Reshaping a minibinder for a Streptomyces HEAT repeat protein

The starting design was an 84-residue minibinder aimed at a HEAT repeat domain-containing protein from Streptomyces. All structures and outcomes here were computed by modelling the interface, and none was measured.

Target: MTSNAGTEPRTDRTGPDRSASMRDAVSDSWSVRAAAGRRLAADAEVPEVAVVLGRLLLDAHNTFVTRETAEALLLRGDVPGLRLVLAALATADAQSGDQIQSAILNVCEQSREDIERLSELAAALVPDRDAGVREEARGLLGPGR

Starting design: MDRWERVMDRFRRFFRRLRDAVRANGPDGVTLHVDFERNDDGIIIVRENYSVAGEPIDSLSGRLTEDEVPAFLEAFRRYLAELL

Co-folded model of the target and the binder:
């Protein structure tokens, strides 16, 4: 009946939809914040959006916001999305870090093909300007994956 | 250090949070949901989440090989026994 689940892995929203999503990102409701994270992920390369996504990745009140935002960024399948996730992981406490690791598993480690794609993206981040991102990228490429 | 140990460390942290929630709310006030799924390469994905009074509180996912499932289930059984 409905086809909206999974129909927009890459959103085309701009302008007014972004403003609403930015407002939603500070809602008292965790489900509204999580939905904002999912929608804003498409605009991860916009600097003001990236700042908000970083906060949602490290949401102080509900780890579901962290996981949903991380998964949406990883579903982009590109280096900018992965970069934001690894930047957050580098500063995360144990609980947030566990959720970000769960997101990586859920989106990027479901098959050998997924893991190979993740490795390619992570390799692009080994020379990143941020030490935390470099460290996390190397961790994804390390032995024992 | 090794992947198995890292996975079990994450689940141990999850169970400590679950235990604390059960102690604070009583076992009847906490719902734990557990799901196991086999993916394309025979990898087992375990997903766990708990809620308190219908409110989702925490979740965790882990990757297990088929050979790791018996040890995971034994650890899980022990953690559940300790909740009570």
């Amino acid at each position: 009946m409905t086809s909206n689940a999974g129909t927009e892995p890459r959103t085309d929203r701009t302008g007014p939809d972004r403003s609403a999503s930015m407002r939603d990102a500070v809602s008292d409701s965790w489900s509204v914040r999580a939905a904002a994270g999912r929608r804003l992920a498409a605009d991860a390369e916009v600097p003001e959006v990236a700042v908000v996504l970083g906060r949602l990745l490290l949401d102080a009140h509900n780890t579901f916001v962290t996981r949903e935002t991380a998964e949406a960024l990883l579903l982009r399948g590109d280096v900018p999305g992965l970069r934001l996730v690894l930047a957050a992981l580098a500063t995360a406490d144990a609980q947030s870090g566990d959720q970000i690791q769960s997101a990586i598993l859920n989106v990027c480690e479901q098959s050998r093909e997924d893991i190979e794609r993740l490795s390619e993206l992570a390799a692009a981040l080994v020379p990143d300007r941020d030490a935390g991102v470099r460290e996390e990228a190397r961790g994804l490429l390390g032995p024992g994956r | 250090m090794d992947r198995w140990e890292r996975v079990m460390d994450r689940f141990r942290r999850f169970f400590r949070r679950l235990r604390d929630a059960v102690r604070a709310n009583g076992p009847d006030g906490v719902t734990l949901h557990v799901d196991f799924e086999r993916n394309d390469d025979g990898i087992i994905i375990v997903r766990e989440n708990y809620s308190v009074a219908g409110e989702p509180i925490d979740s965790l996912s882990g990757r297990l090989t088929e050979d790791e499932v018996p040890a995971f289930l034994e650890a899980f059984r022990r953690y559940l026994a300790e909740l009570l």

The binder laid its first helix against target A94, Q95, D98 and Q101, using R10, R13 and R17. Its third strand ran alongside, making backbone hydrogen bonds to target Q99 and S102, while binder N39 and D41 reached target Q110 and R112. Each step below was compared with the baseline, the best design up to then.

Step 1. The replacements were D40K, R47K, E55R and L60F. Binder L60 had rested on target D98, R47 and E55 only grazed the target, and D40 had no lasting contact. The ranking was essentially unchanged, and the baseline stayed. F60 just brushed target S102, and the other new side chains made no firm contacts, which may explain why even reversed charges had little net effect.

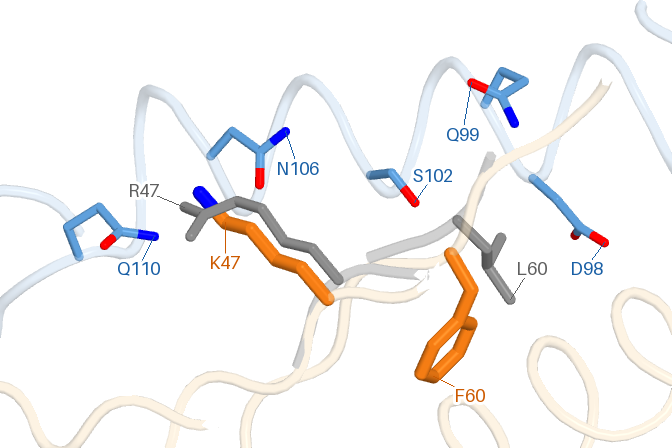
L60F and R47K near target D98, S102 and N106, with old side chains gray, new ones orange and target residues blue. Only one of the repeated predictions is pictured each time, with dashes for its possible hydrogen bonds; the text follows the consensus of the predictions, so the two can differ.

Step 2. R3H, R10Q, R47D and R63F removed arginines. Binder R10 had lain against target D98 and Q101, while the rest touched lightly, R63 near target E109. This variant ranked far lower and was dropped. It had no reliable placement; losing positive charge near acidic target residues is one possible cause.

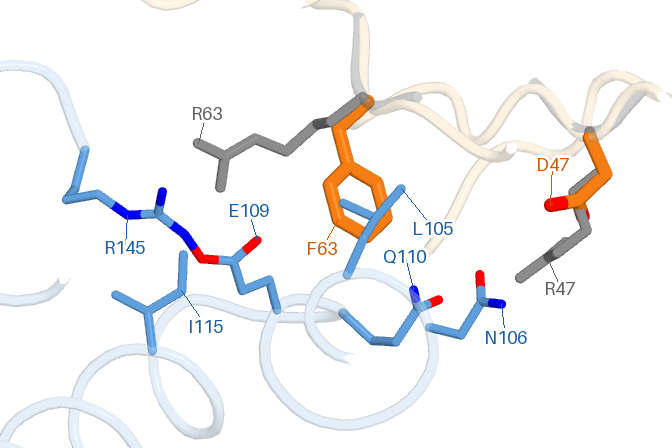
R63F and R47D overlaid on the earlier pose, near target N106, E109 and I115.

Step 3. R17Y came with S59V. Binder R17 had leaned on target Q95, and S59 had hydrogen-bonded to target R67. Predicted binding was weaker, so neither was kept. Y17 still met Q95, and V59 touched target F64 and retained the backbone bond to target Q99. Valine has no hydroxyl, and losing the R67 bond may have been costly in this setting.

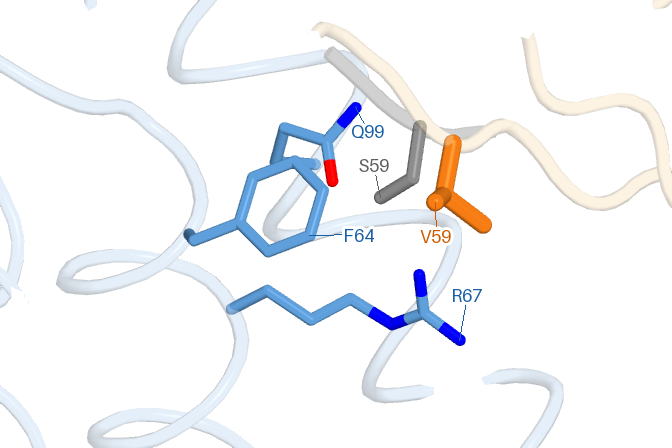
S59V beside target F64, R67 and Q99.

Step 4. R13E and R17E reversed charges on the first helix, where R13 had touched target A94 and formed a salt bridge with target D98, and R17 had met target Q95. The design ranked far lower and was set aside. The binder adopted a different pose, with neither glutamate in steady contact, plausibly because D98 repelled them.

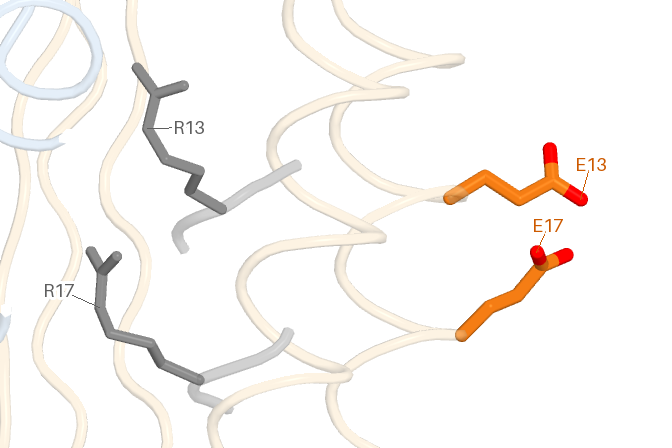
R13E and R17E with the binders superimposed and no target residues drawn.

Step 5. This step combined R13H, D41N, N49L and P56A. Binder R13 and D41 had formed salt bridges with target D98 and R112 respectively, P56 skimmed target W30 and F64, and N49 had no stable contact. Binding was predicted to be much weaker, leaving the baseline in place. No dependable pose emerged. The missing charge pairs are suspects, though no replacement could be singled out.

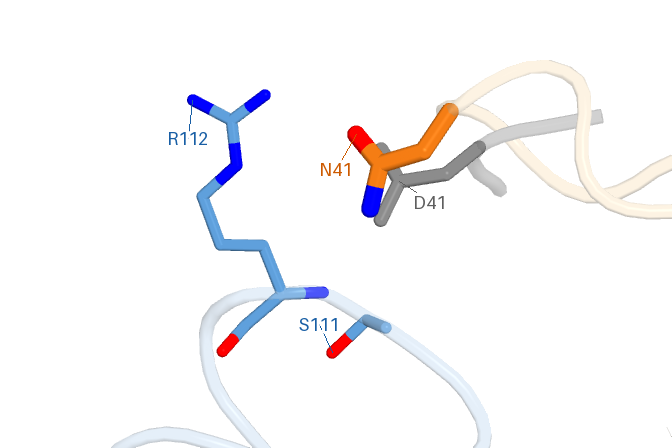
D41N with target S111 and R112.

Step 6. Next came D40R, I43L, R47H and L84V. Of the old residues, only R47 had reached the target, lightly, at N106 and Q110. The variant ranked higher and became the baseline. Binder R40 made a backbone bond to target Q110, a hydrogen bond to target S111 and a salt bridge with target D114, although it sat near the like-charged target R117. Binder D41 lost its salt bridge. The new loop contacts probably helped, but the credit belongs to the group.

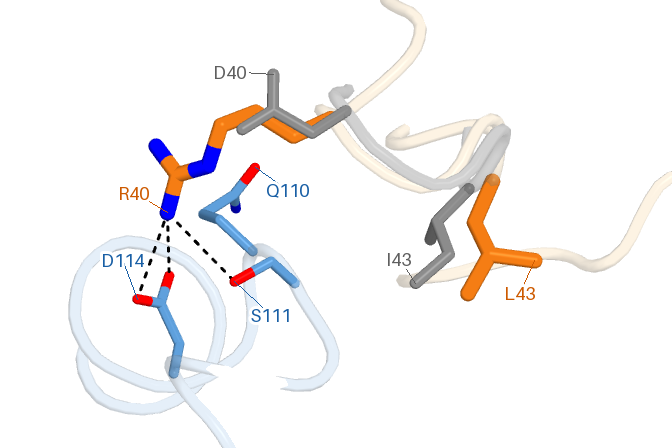
D40R and I43L near target Q110, S111 and D114.

Step 7. R17Y was tried alone, replacing the arginine against target Q95. The design ranked about level and was not adopted. Tyrosine made the same contact, and binder D58 gained a hydrogen bond to Q95. Either long side chain apparently served, which pointed toward S59V as the liability in step 3.

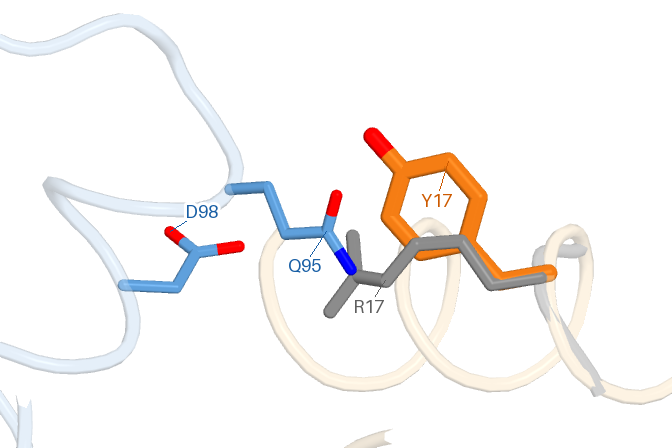
R17Y beside target Q95 and D98.

Step 8. H33K and E37D changed residues without steady contacts, while R40D and H47R undid part of step 6. Binder R40 had engaged target Q110, S111 and D114, and H47 had grazed target R67 and N106. The result ranked lower and was discarded. R47 bonded to Q110, but D40 only brushed the target, and binder N39, S59 and S61 lost hydrogen bonds. Aspartate, short and negative, was likely a poor partner for D114.

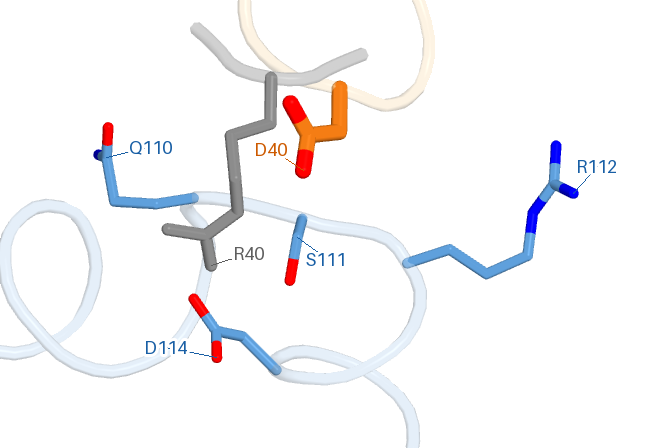
R40D near target Q110, S111, R112 and D114.

Step 9. V7D was paired with R17Y. Binder V7 had no persistent contact, and R17 lay on target Q95. Predicted to bind more tightly, this became the baseline. Y17 stayed on Q95, binder D58 bonded to it, and binder R63 gained a salt bridge with target E109. Comparison with step 7 implicated V7D, yet D7 made no steady contact, so any benefit was presumably indirect.

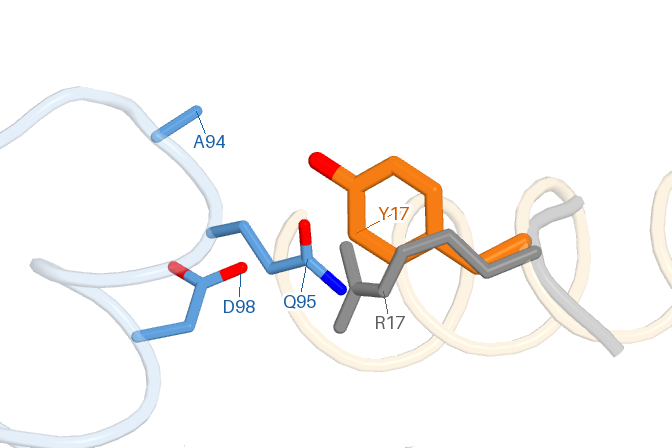
R17Y with target A94, Q95 and D98.

Step 10. The replacements were R3Q, R10M, H47S and S61D. Binder R3 and H47 touched lightly, R10 lay on target D98 and Q101, and S61 hydrogen-bonded to target R67, S102 and N106. The ranking fell sharply, and the baseline held. No trustworthy pose was found. A charged aspartate may have fitted poorly in the serine's snug site, or the lost arginines may have mattered.

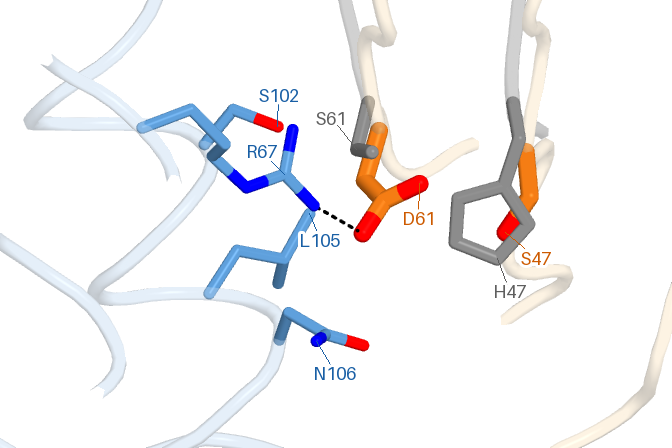
S61D and H47S near target R67, S102, L105 and N106.

Step 11. R3Q, R6N, D41L and L60H went in together. Binder R3 had grazed target G144, R6 and D41 had bonded to the backbone of target G144 and R112 respectively, and L60 had touched target D98. Much weaker predicted binding ruled the set out. The binder had no convincing position, perhaps partly because leucine cannot supply a side-chain hydrogen bond.

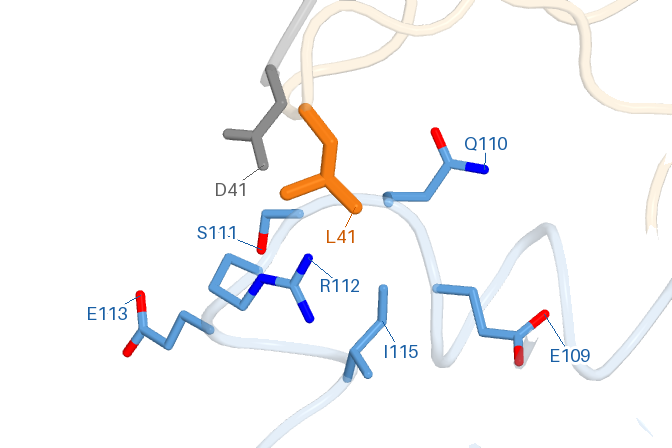
D41L overlaid on the earlier pose, near target Q110, S111 and R112.

Step 12. E55D and S59V altered the third strand. Binder E55 had hydrogen-bonded to target W30, and S59 had touched target F64 and bonded to target R67 and Q99. The pair ranked lower and was not kept. The shorter D55 lost its contact, and V59 retained only the backbone bond to Q99. Polar contacts seemed to have gone without compensation.

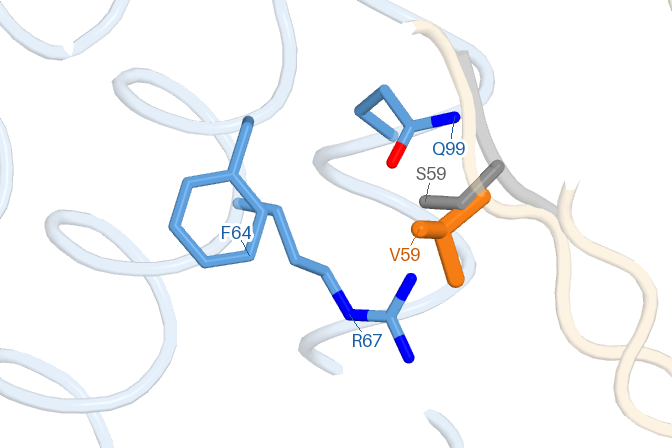
S59V near target F64, R67 and Q99.

Step 13. E55D and S59V returned with I57G and L60F. Besides the contacts of E55 and S59 just described, binder I57 had skimmed target N62, T63 and F64, and L60 had rested on target D98. This combination ranked higher and became the baseline. G57 made a backbone bond to target R67, V59 lay against that arginine, and D55 met target W30, while F60 only grazed target S102. Flexible glycine may have let the strand settle and restore the R67 bond that valine could not make, though its effect was not separated from L60F.

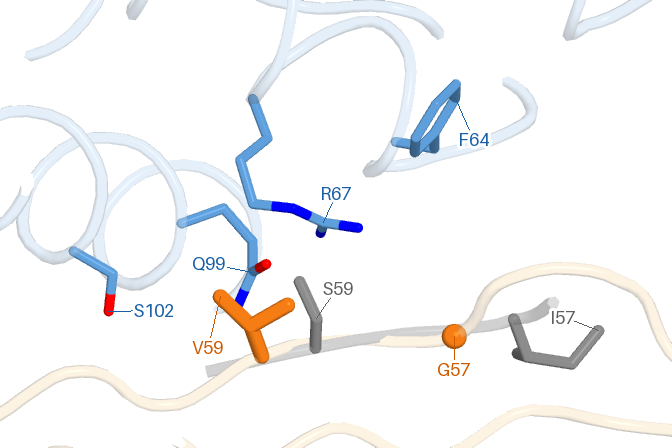
S59V and I57G with target F64, R67, Q99 and S102.

Step 14. This step made R3E, D55Q, D58S and F60L. Binder R3 had touched target G144, D55 target W30, and F60, faintly, target S102. Binder D58 had bonded to target T63 and Q95 and lain against target Q99. The variant ranked far lower and was dropped. With no credible pose to inspect, one guess is that serine could not span the contacts of D58.

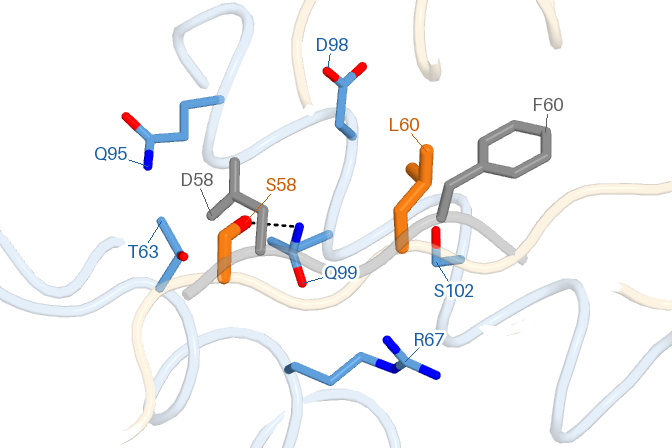
D58S and F60L near target T63, Q95, Q99 and S102.

Step 15. G62A added a methyl group where the third strand brushed target L105. Tighter binding was predicted, and it became the baseline. A62 still only brushed L105, but binder R3 and D41 gained hydrogen bonds to target G144 and R112 respectively, and R13 regained target A94. Direct contact does not explain the gain; alanine may have steadied the strand.

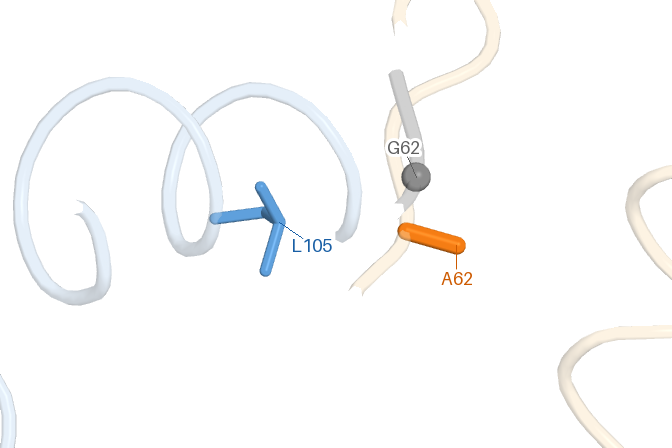
G62A beside target L105.

Step 16. R63Y replaced an arginine that paired with target E109 and lay on target I115, close to the like-charged target R145. It ranked far lower and was rejected. No reliable pose remained, suggesting that the salt bridge and flexible side chain outweighed any repulsion from R145.

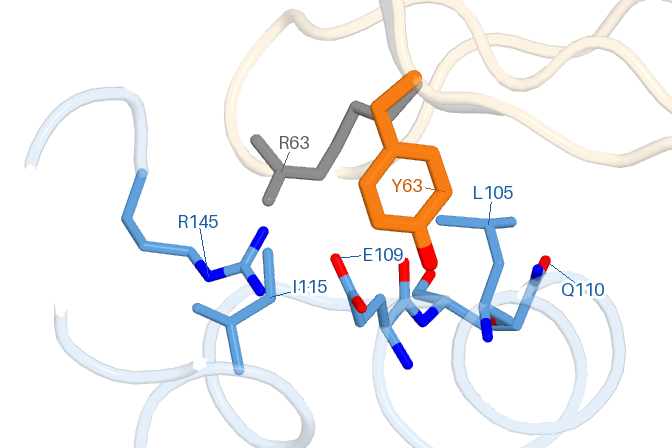
R63Y overlaid on the earlier pose, near target E109, I115 and R145.

Step 17. R3L, R10E, D55E and V59I were combined. Binder R3 had bonded to target G144, R10 had engaged target D98, Q101 and S102, D55 had met target W30, and V59 had lain on target R67. The design was predicted to bind far more weakly and was not kept. Its placement was uncertain. Glutamate facing D98 is a plausible culprit, though it was not tested alone.

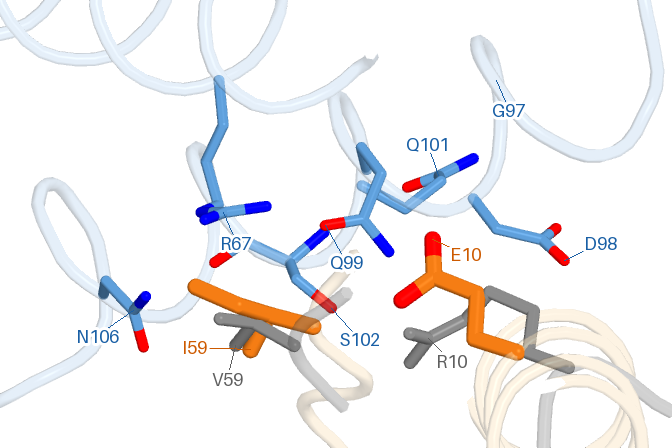
V59I and R10E overlaid on the earlier pose, near target R67, D98 and Q101.

Step 18. R13M exchanged the arginine that touched target A94 and paired with target D98. The ranking dropped steeply, so the baseline stood. No dependable pose was found. Methionine is long but neutral, so the charge pair probably mattered, consistent with steps 4 and 5.

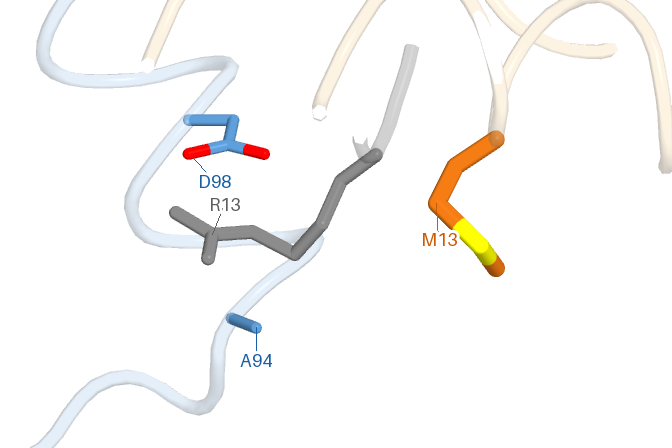
R13M beside target A94 and D98.

The best design came from step 15 and carried V7D, R17Y, D40R, I43L, R47H, E55D, I57G, S59V, L60F, G62A and L84V. It ranked far higher than the start, with a confidently predicted interface.

Final design: MDRWERDMDRFRRFFRYLRDAVRANGPDGVTLHVDFERNRDGLIIVHENYSVAGDPGDVFSARLTEDEVPAFLEAFRRYLAELV

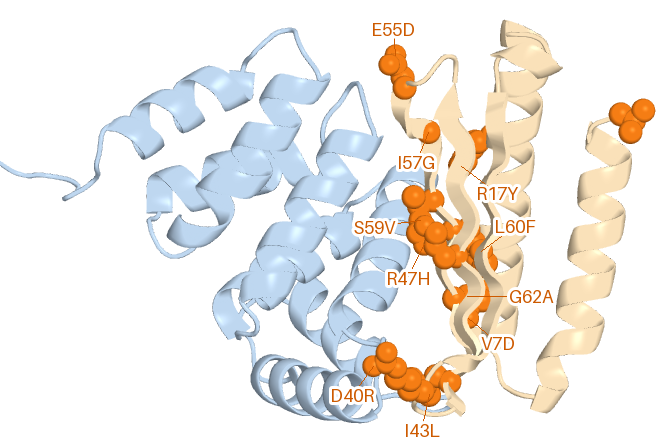
The final complex, with the target pale blue, the binder pale orange and changed side chains as orange spheres.

Against this target, the predictions favored arginine at binder positions 13 and 63, paired with target D98 and E109. They also supported keeping R10 against target D98 and Q101, although it was only changed in groups. Position 17 accepted arginine or tyrosine against target Q95.

The binder's third strand carried much of the modelled interface: D55 and P56 on target W30, G57 and V59 at target R67, D58 at target T63 and Q95, and a small polar S61 at target S102 and N106, followed by alanine at 62. Nearby, hydrophobic L43 and I45 covered target I115 and L105, while polar N39 and D41 bonded to target Q110 and R112. R40 arrived with a gain, but was not among the final design's main contacts.

The predictions argued against acidic residues facing target D98, neutral replacements for binder R13 or R63, and giving up the hydroxyl of S59 unless the strand could bond to target R67 another way.